# A minibinder against an archaeal NifU family protein

A cysteine, flanked by a methionine and a glycine, was the most distinctive residue of the site. It belonged to our target, an archaeal SUF system NifU family Fe-S cluster assembly protein, which we approached with a 76-residue minibinder. All the structures and binding outcomes here came from computation, and none was measured.

The target sequence: MSEQDQLTEEQEIYKENIIDHYKNPHNKCKLKNSTHTEKGINPMCGDHIVIYLHVTNDTITDVSFEGDGCAISQASISLLTDAIKGKKVTDALKLTESDIYELLGIPISHTRRKCALLSLTTLKKALE

The starting binder: GRREELIREIKDLIRENGINYSFEEDKEKREVMFFINAKQIKALRKSGKANLFMISATFAEKLEEGLEELRELIAQ

Predicted structure:
């Protein structure tokens, strides 16, 4: 039986972006000279991450993560780390859940909210 | 087992309602991903922001939660 996609071209772009960040994550490595390290866990999804930051003069000069979890959580942290590299701490602290949903390109249901936001909650804990 | 049964139930629900979707699986990590056309689900279309509804799961329990949520959304 064919599992043929019937999604629109625009929907395929959003799908492929999530899959690419899940399978080929950006910034997934240990950071040698981290100034901030924070763990985040969402046991319901089997999600666990560690975020590493290097902050100098209110600027996030480098960022990385390690961990494993569901596709939404992994794509979310991969996208978030791209978005905050080089940003001010004060600007990163202003990020909202809507910003995470925009990075993912999809609205996130209540049952998946913790998966999607683990990245952001862990980042904010690291910076507080 | 239970996981494969839930995957089938989600596919059946989507197909029975004429909703378009894509299914992806990473067998090494036991991760499944449903990308469901949210514009074909009235409850999600009302937001004006919904493009895709995603169910992703490693564990059967999360698949069951996703199935239950999808049923509720379709029933609205």
């Amino acid at each position: 039986m064919s599992e043929q996609d019937q999604l629109t071209e625009e929907q395929e772009i959003y799908k492929e972006n999530i899959i690419d960040h899940y399978k080929n994550p950006h910034n997934k490595c240990k950071l040698k000279n981290s100034t901030h390290t924070e763990k985040g866990i969402n046991p319901m999804c089997g999600d666990h991450i560690v975020i590493y930051l290097h902050v100098t003069n209110d600027t996030i000069t480098d960022v990385s993560f390690e961990g494993d979890g569901c596709a939404i959580s992994q794509a979310s942290i991969s996208l978030l780390t791209d978005a905050i590299k080089g940003k001010k701490v004060t600007d990163a602290l202003k990020l909202t859940e809507s910003d995470i949903y925009e990075l993912l390109g999809i609205p996130i249901s209540h049952t998946r909210r913790k998966c999607a936001l683990l990245s952001l909650t862990t980042l904010k804990k690291a910076l507080e | 087992g239970r996981r494969e049964e839930l995957i089938r139930e989600i596919k059946d629900l989507i197909r029975e309602n004429g909703i378009n979707y894509s299914f992806e699986e990473d067998k090494e990590k036991r991760e499944v991903m449903f990308f469901i056309n949210a514009k074909q689900i009235k409850a999600l279309r009302k937001s004006g922001k919904a493009n895709l509804f995603m169910i992703s799961a490693t564990f059967a329990e999360k698949l069951e939660e996703g199935l239950e949520e999808l049923r509720e959304l379709i029933a609205q």

The binder laid three strands across the target's helices, with loops and helices making contacts around the edges. Each variant was built on the current lead, initially the starting binder, and compared with it. Mutations always refer to the binder.

## The binder's sheet and its rim

We began with E31K/N51Y. E31, on the second strand, had touched target Y22, C70 and A71, while loop residue N51 met target Q11 and Y14. Predicted affinity fell sharply. The tyrosine reached target E10 and G105, but the lysine left C70 and A71, and binder K29 lost its salt bridge to target D68. The charge reversal may have unsettled that corner, though either mutation could have been responsible.

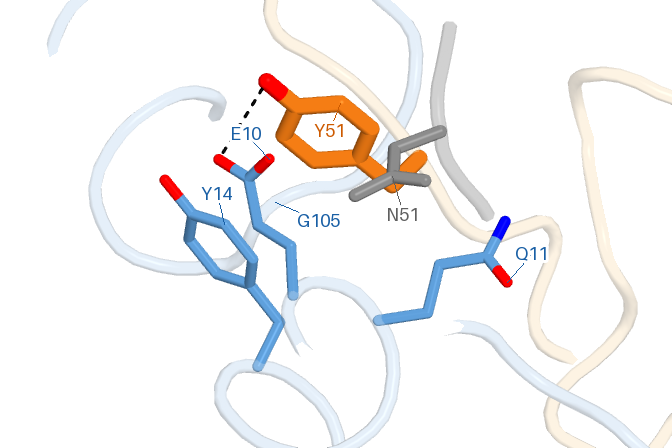
N51Y beside target E10, Q11, Y14 and G105, with the old side chain gray, the new one orange and target residues blue. Throughout, dashed lines are the polar contacts of just the one model drawn; only those that persist from model to model count as bonds in the text.

F53T/S56L changed the third strand, where F53 rested against target S109, and S56 touched target I72 and hydrogen-bonded through its backbone to R112. The pair was predicted to be very harmful. Threonine only grazed the target, and leucine added contacts with target C70 and A71 but lost the R112 bond. Perhaps one side chain was too small and the other too large.

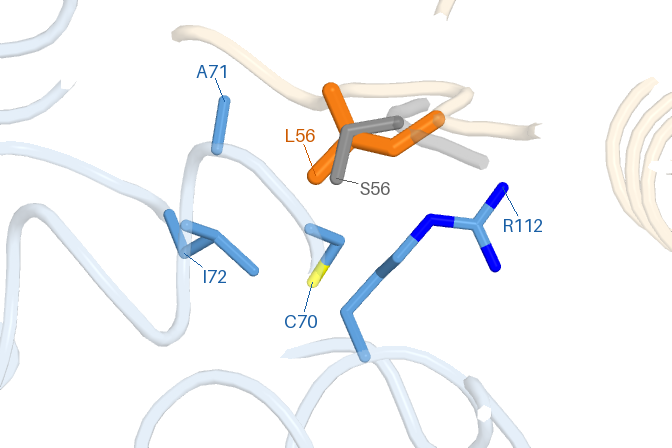
S56L with target C70, A71, I72 and R112.

On the third helix, E69 hydrogen-bonded to target S109, T111 and the H110 backbone. With E69W, predicted affinity fell. Tryptophan lay against target I108, S109 and H110 without those bonds, and the binder shifted. This polar patch apparently suited a hydrogen-bond acceptor better than a large ring.

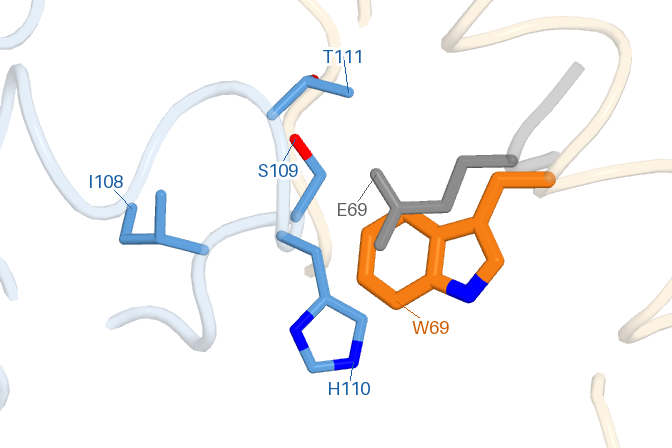
E69W with target I108, S109, H110 and T111.

K49Q/I55F altered a loop lysine with no lasting target contact and a third-strand isoleucine that brushed target R112. It was predicted to diminish binding. Glutamine found no partner, and although phenylalanine settled against R112, binder S56 lost target I72 and binder F59 lost target C45. The ring may have displaced its neighbours.

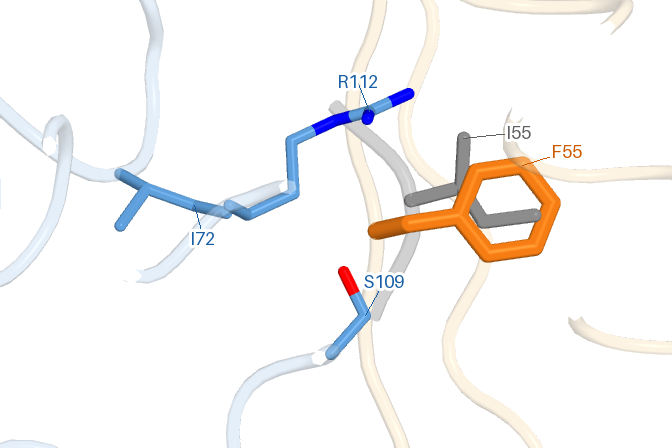
I55F with target I72, S109 and R112.

Next came K11I/F35Y. K11, on the first helix, skimmed target E3, while F35, on the second strand, covered target K15, I18 and I19. Predicted affinity dropped steeply. Isoleucine made no stable contact, and tyrosine no longer reached I18. A hydroxyl could be costly on such a greasy surface, but this pair could not separate the two effects.

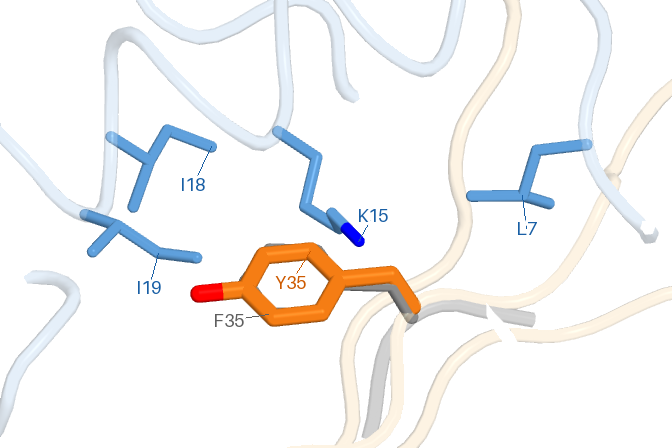
F35Y with target L7, K15, I18 and I19.

In E31H/A50N, the glutamate facing target Y22, C70 and A71 changed along with a loop alanine that grazed target P107. The variant was predicted to boost binding and became the current lead. Histidine kept the glutamate's contacts, including its bond to the A71 backbone. Asparagine sat against P107, and binder S56 gained its own bond to the A71 backbone. A closer fit at both spots was plausible, with neither mutation earning sole credit.

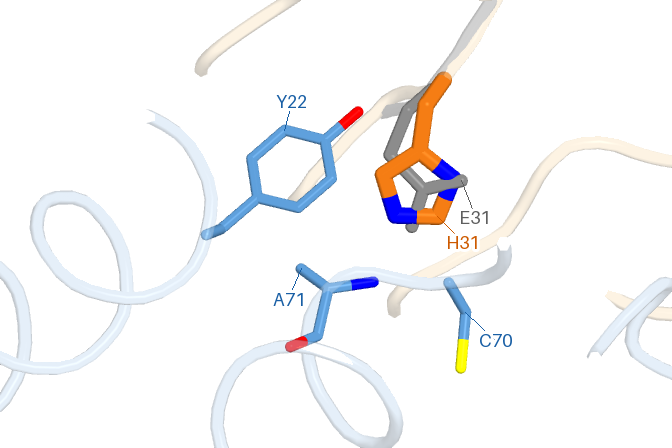
E31H with target Y22, C70 and A71.

## The loops and the second strand

N20T/F59L changed two loops. N20 had touched target Q6 and bonded to the D5 backbone, and F59 had covered target C45 and G46. Predicted affinity fell a long way. Threonine stayed near D5 and Q6 without the hydrogen bond, and leucine reached only C45. Either the missing bond or the missing flat ring could have mattered.

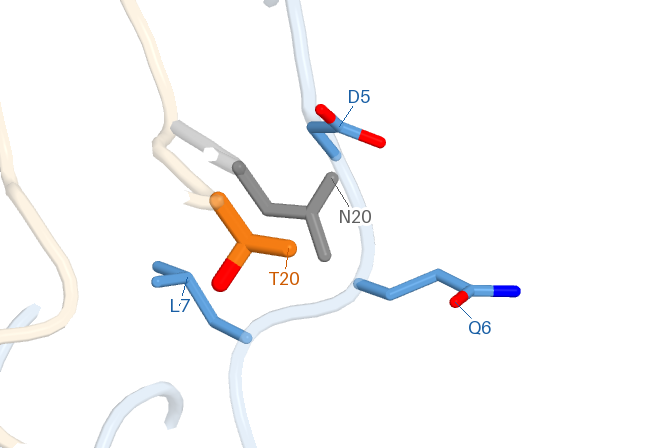
N20T with target D5, Q6 and L7.

K39Y replaced a loop lysine that had only a glancing contact with target Q11. It was predicted to be harmless but no help, so we kept the current lead. The tyrosine found no regular partner, suggesting that this position contributed little.

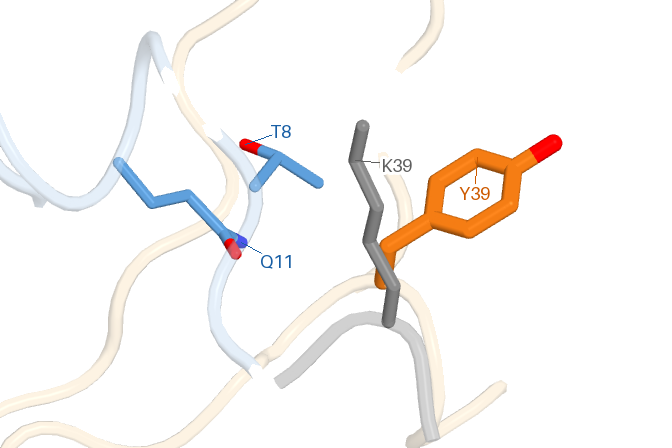
K39Y with target T8 and Q11.

We then tried F35Y alone, at the ring covering target K15, I18 and I19. The mutation was predicted to be harmful. Tyrosine touched all three residues, so the contacts did not explain the loss. One possibility was the cost of burying a hydroxyl without a partner.

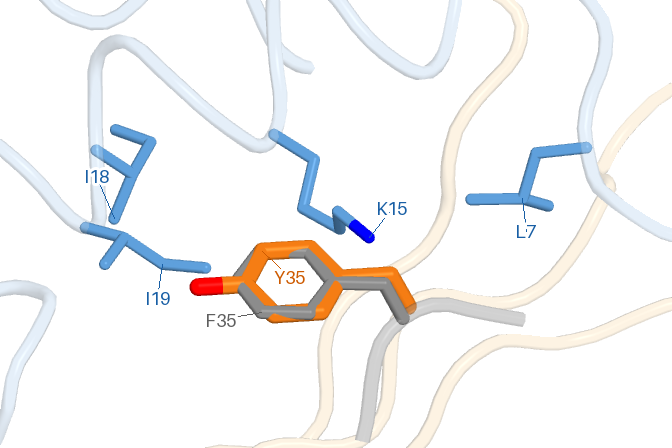
F35Y with target L7, K15, I18 and I19.

K49N revisited the loop lysine that had no consistent target contact. Predicted affinity rose, and this variant became the current lead. Asparagine nestled against target P107, while farther away binder K11 formed a salt bridge with target E3, and binder S22 and E24 engaged target Q4. The short amide may have fitted beside the proline where the longer lysine, and the glutamine tried earlier, had not.

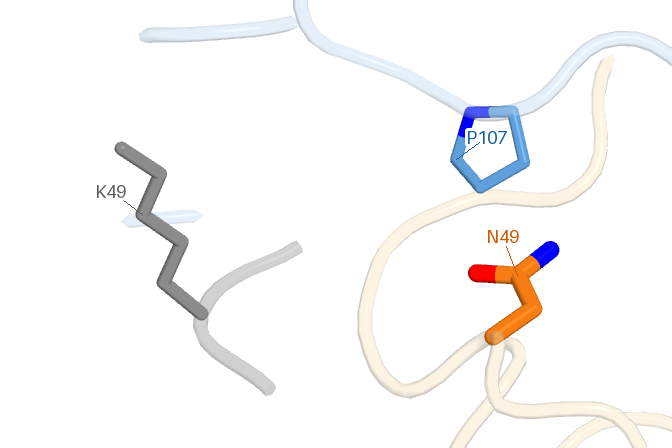
K49N with target P107, the old binder laid onto the new pose.

## Around the target's cysteines and isoleucines

S56I/K62E changed the serine touching target A71, I72 and R112, plus a third-helix lysine that lay along target M44 and C45 and bonded to the T111 backbone. It was predicted to diminish binding greatly. Isoleucine lost the hydrogen bond to A71, and glutamate made only faint contact with C45 and R112. Although K62 had sat near the positive R112, its reach and bonding may have outweighed that repulsion.

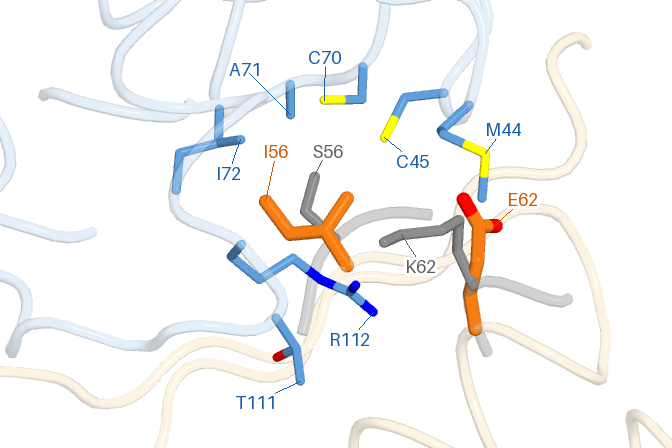
S56I/K62E with target M44, C45, C70, A71, I72, T111 and R112.

With H31L/F53N, we replaced the histidine against target Y22, C70 and A71 and the phenylalanine against target S109. Predicted affinity plunged. Leucine lost C70 and the A71 backbone bond, and asparagine traded S109 for a hydrogen bond to target R112. Both variants that lacked the A71 bond at position 31 had fared badly, hinting at its value, though each carried a second mutation.

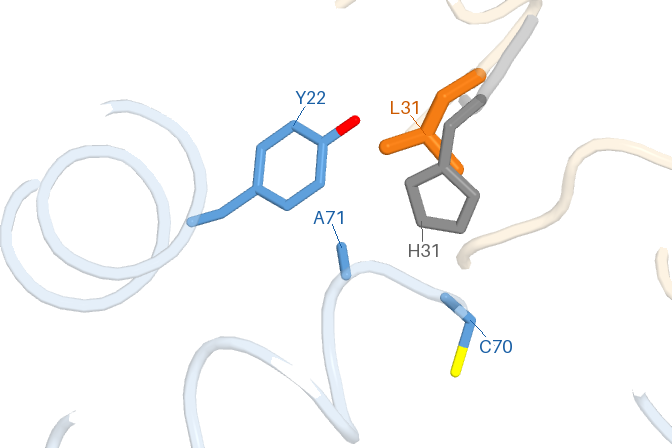
H31L with target Y22, C70 and A71.

L52F/K62L combined a change at the third-strand leucine, seated among target L7, Q11, K15 and I106, with another at the lysine beside target M44, C45 and T111. The prediction was a large loss of affinity. Phenylalanine gained target Y14 but lost I106, and leucine at 62 gave up M44 and the T111 bond. Like glutamate, it probably lacked lysine's reach and hydrogen-bonding tip.

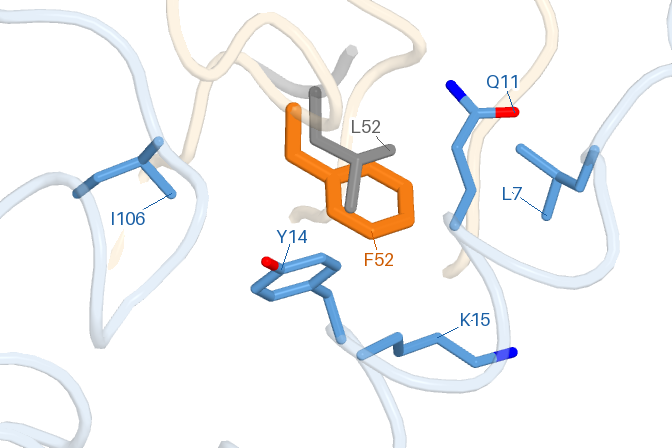
L52F with target L7, Q11, Y14, K15 and I106.

## The first strand and its neighbours

F23, on the first strand, lay against target E3, and their backbones shared a hydrogen bond. F23L was predicted to be harmful. Leucine still touched E3, but the backbone bond disappeared, as did the bond from binder E24 to target Q4. The phenyl ring may have helped hold the target's N-terminal tail in place.

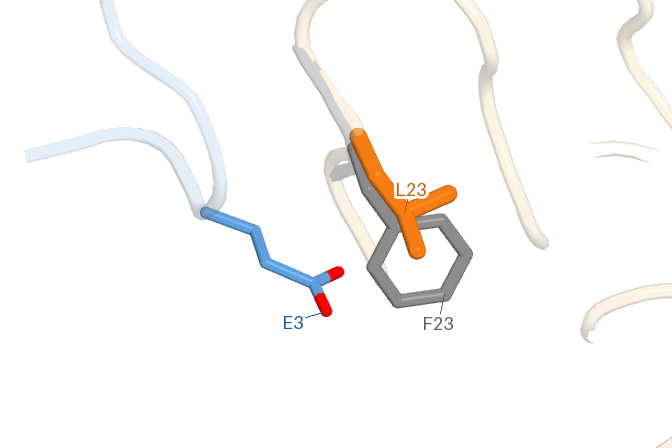
F23L with target E3.

E24Y/H31E restored the original glutamate facing target Y22, C70 and A71, and replaced E24, which had a salt bridge to target K15, a bond to Q4 and contact with I19. Predicted affinity went down. Tyrosine kept I19 and bonded to target K23 but lost K15 and Q4, while E31 lost Y22. The broken salt bridge was one likely cost, and undoing the histidine may have been another.

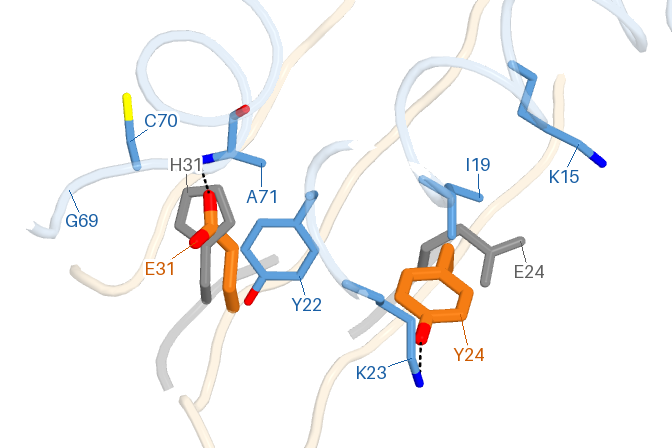
E24Y/H31E with target K15, I19, Y22, K23, G69, C70 and A71.

K29M/F35W changed a loop lysine, paired with target D68 and close to target K28, and the ring over target K15, I18 and I19. It was predicted to be strongly harmful. Methionine touched D68 but could not form a salt bridge. Tryptophan kept the old contacts, yet binder M54 lost target I18. Taken with the tyrosine results, this suggested little room for anything beyond phenylalanine.

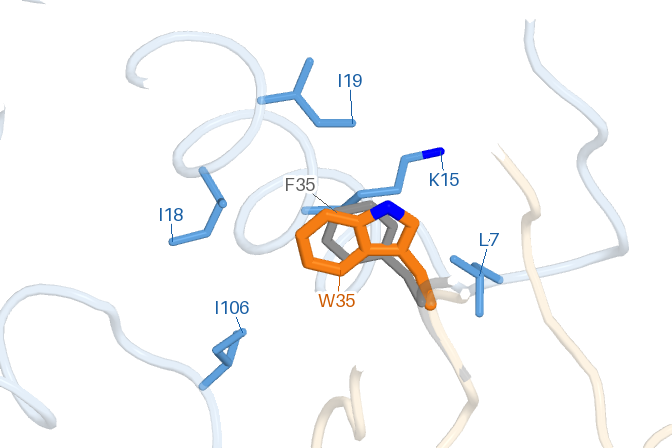
F35W with target L7, K15, I18, I19 and I106.

N20M/F59M returned to the asparagine, now bonded to the target Q6 backbone, and the ring over target C45 and G46. Predicted affinity fell heavily. M20 touched target Q4 and Q6 with no hydrogen bond, and M59 scarcely reached C45. As with N20T/F59L, a polar anchor and an aromatic cover vanished together, leaving their shares uncertain.

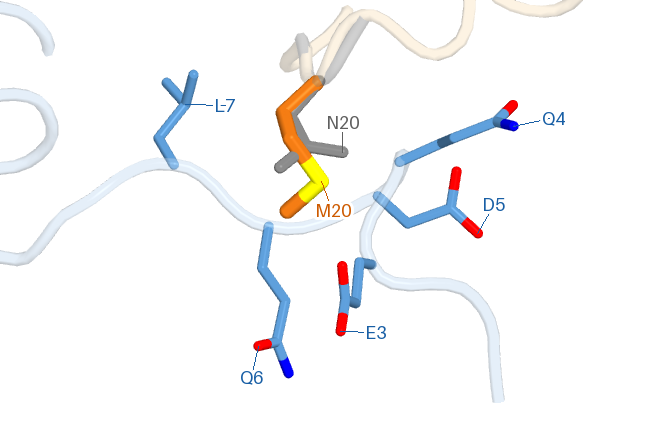
N20M with target E3, Q4, D5, Q6 and L7.

F23H put a different ring at the position that lay against target E3 and bonded to its backbone. It was predicted to diminish binding severely. Histidine held no stable target contact, and binder S22 and E24 both lost target Q4. Since leucine had also fallen short, the position seemed to need a side chain both large and nonpolar.

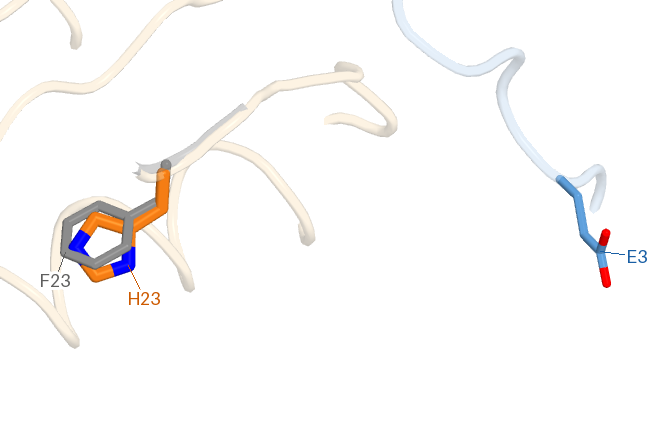
F23H with target E3.

## The interface as a whole

The best design carried E31H/K49N/A50N. It was predicted to bind better than the starting binder, with a confidently modelled interface.

Its sequence: GRREELIREIKDLIRENGINYSFEEDKEKRHVMFFINAKQIKALRKSGNNNLFMISATFAEKLEEGLEELRELIAQ

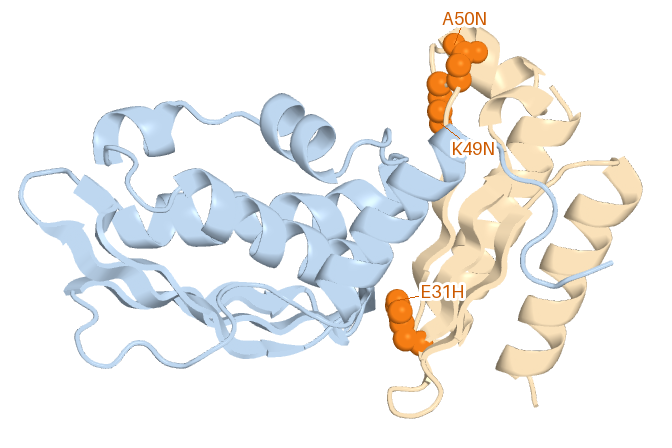
The final complex, with the target pale blue, the binder pale orange and side chains that differ from the start as orange spheres.

The predictions favored a close-fitting hydrophobic centre, with binder F35, L52 and M54 covering target K15, I18, I72 and I106. Single mutations supported phenylalanine at binder positions 23 and 35, glutamate at 69 for hydrogen bonds to target S109 and T111, and asparagine at 49 beside target P107.

Paired mutations gave less certain guidance. They favored histidine at binder position 31 and a small serine at 56, both bonding to the target A71 backbone, along with asparagines at 20 and 50 and phenylalanines at 53 and 59. They also favored the long binder K62 beside target M44 and C45, and salt bridges from binder E24 and K29 to target K15 and D68.

The changes to avoid, by these predictions, were extra bulk in the centre, a hydroxyl on binder F35, smaller replacements for the phenylalanines, and hydrophobic side chains in place of the rim's hydrogen bonds and salt bridges.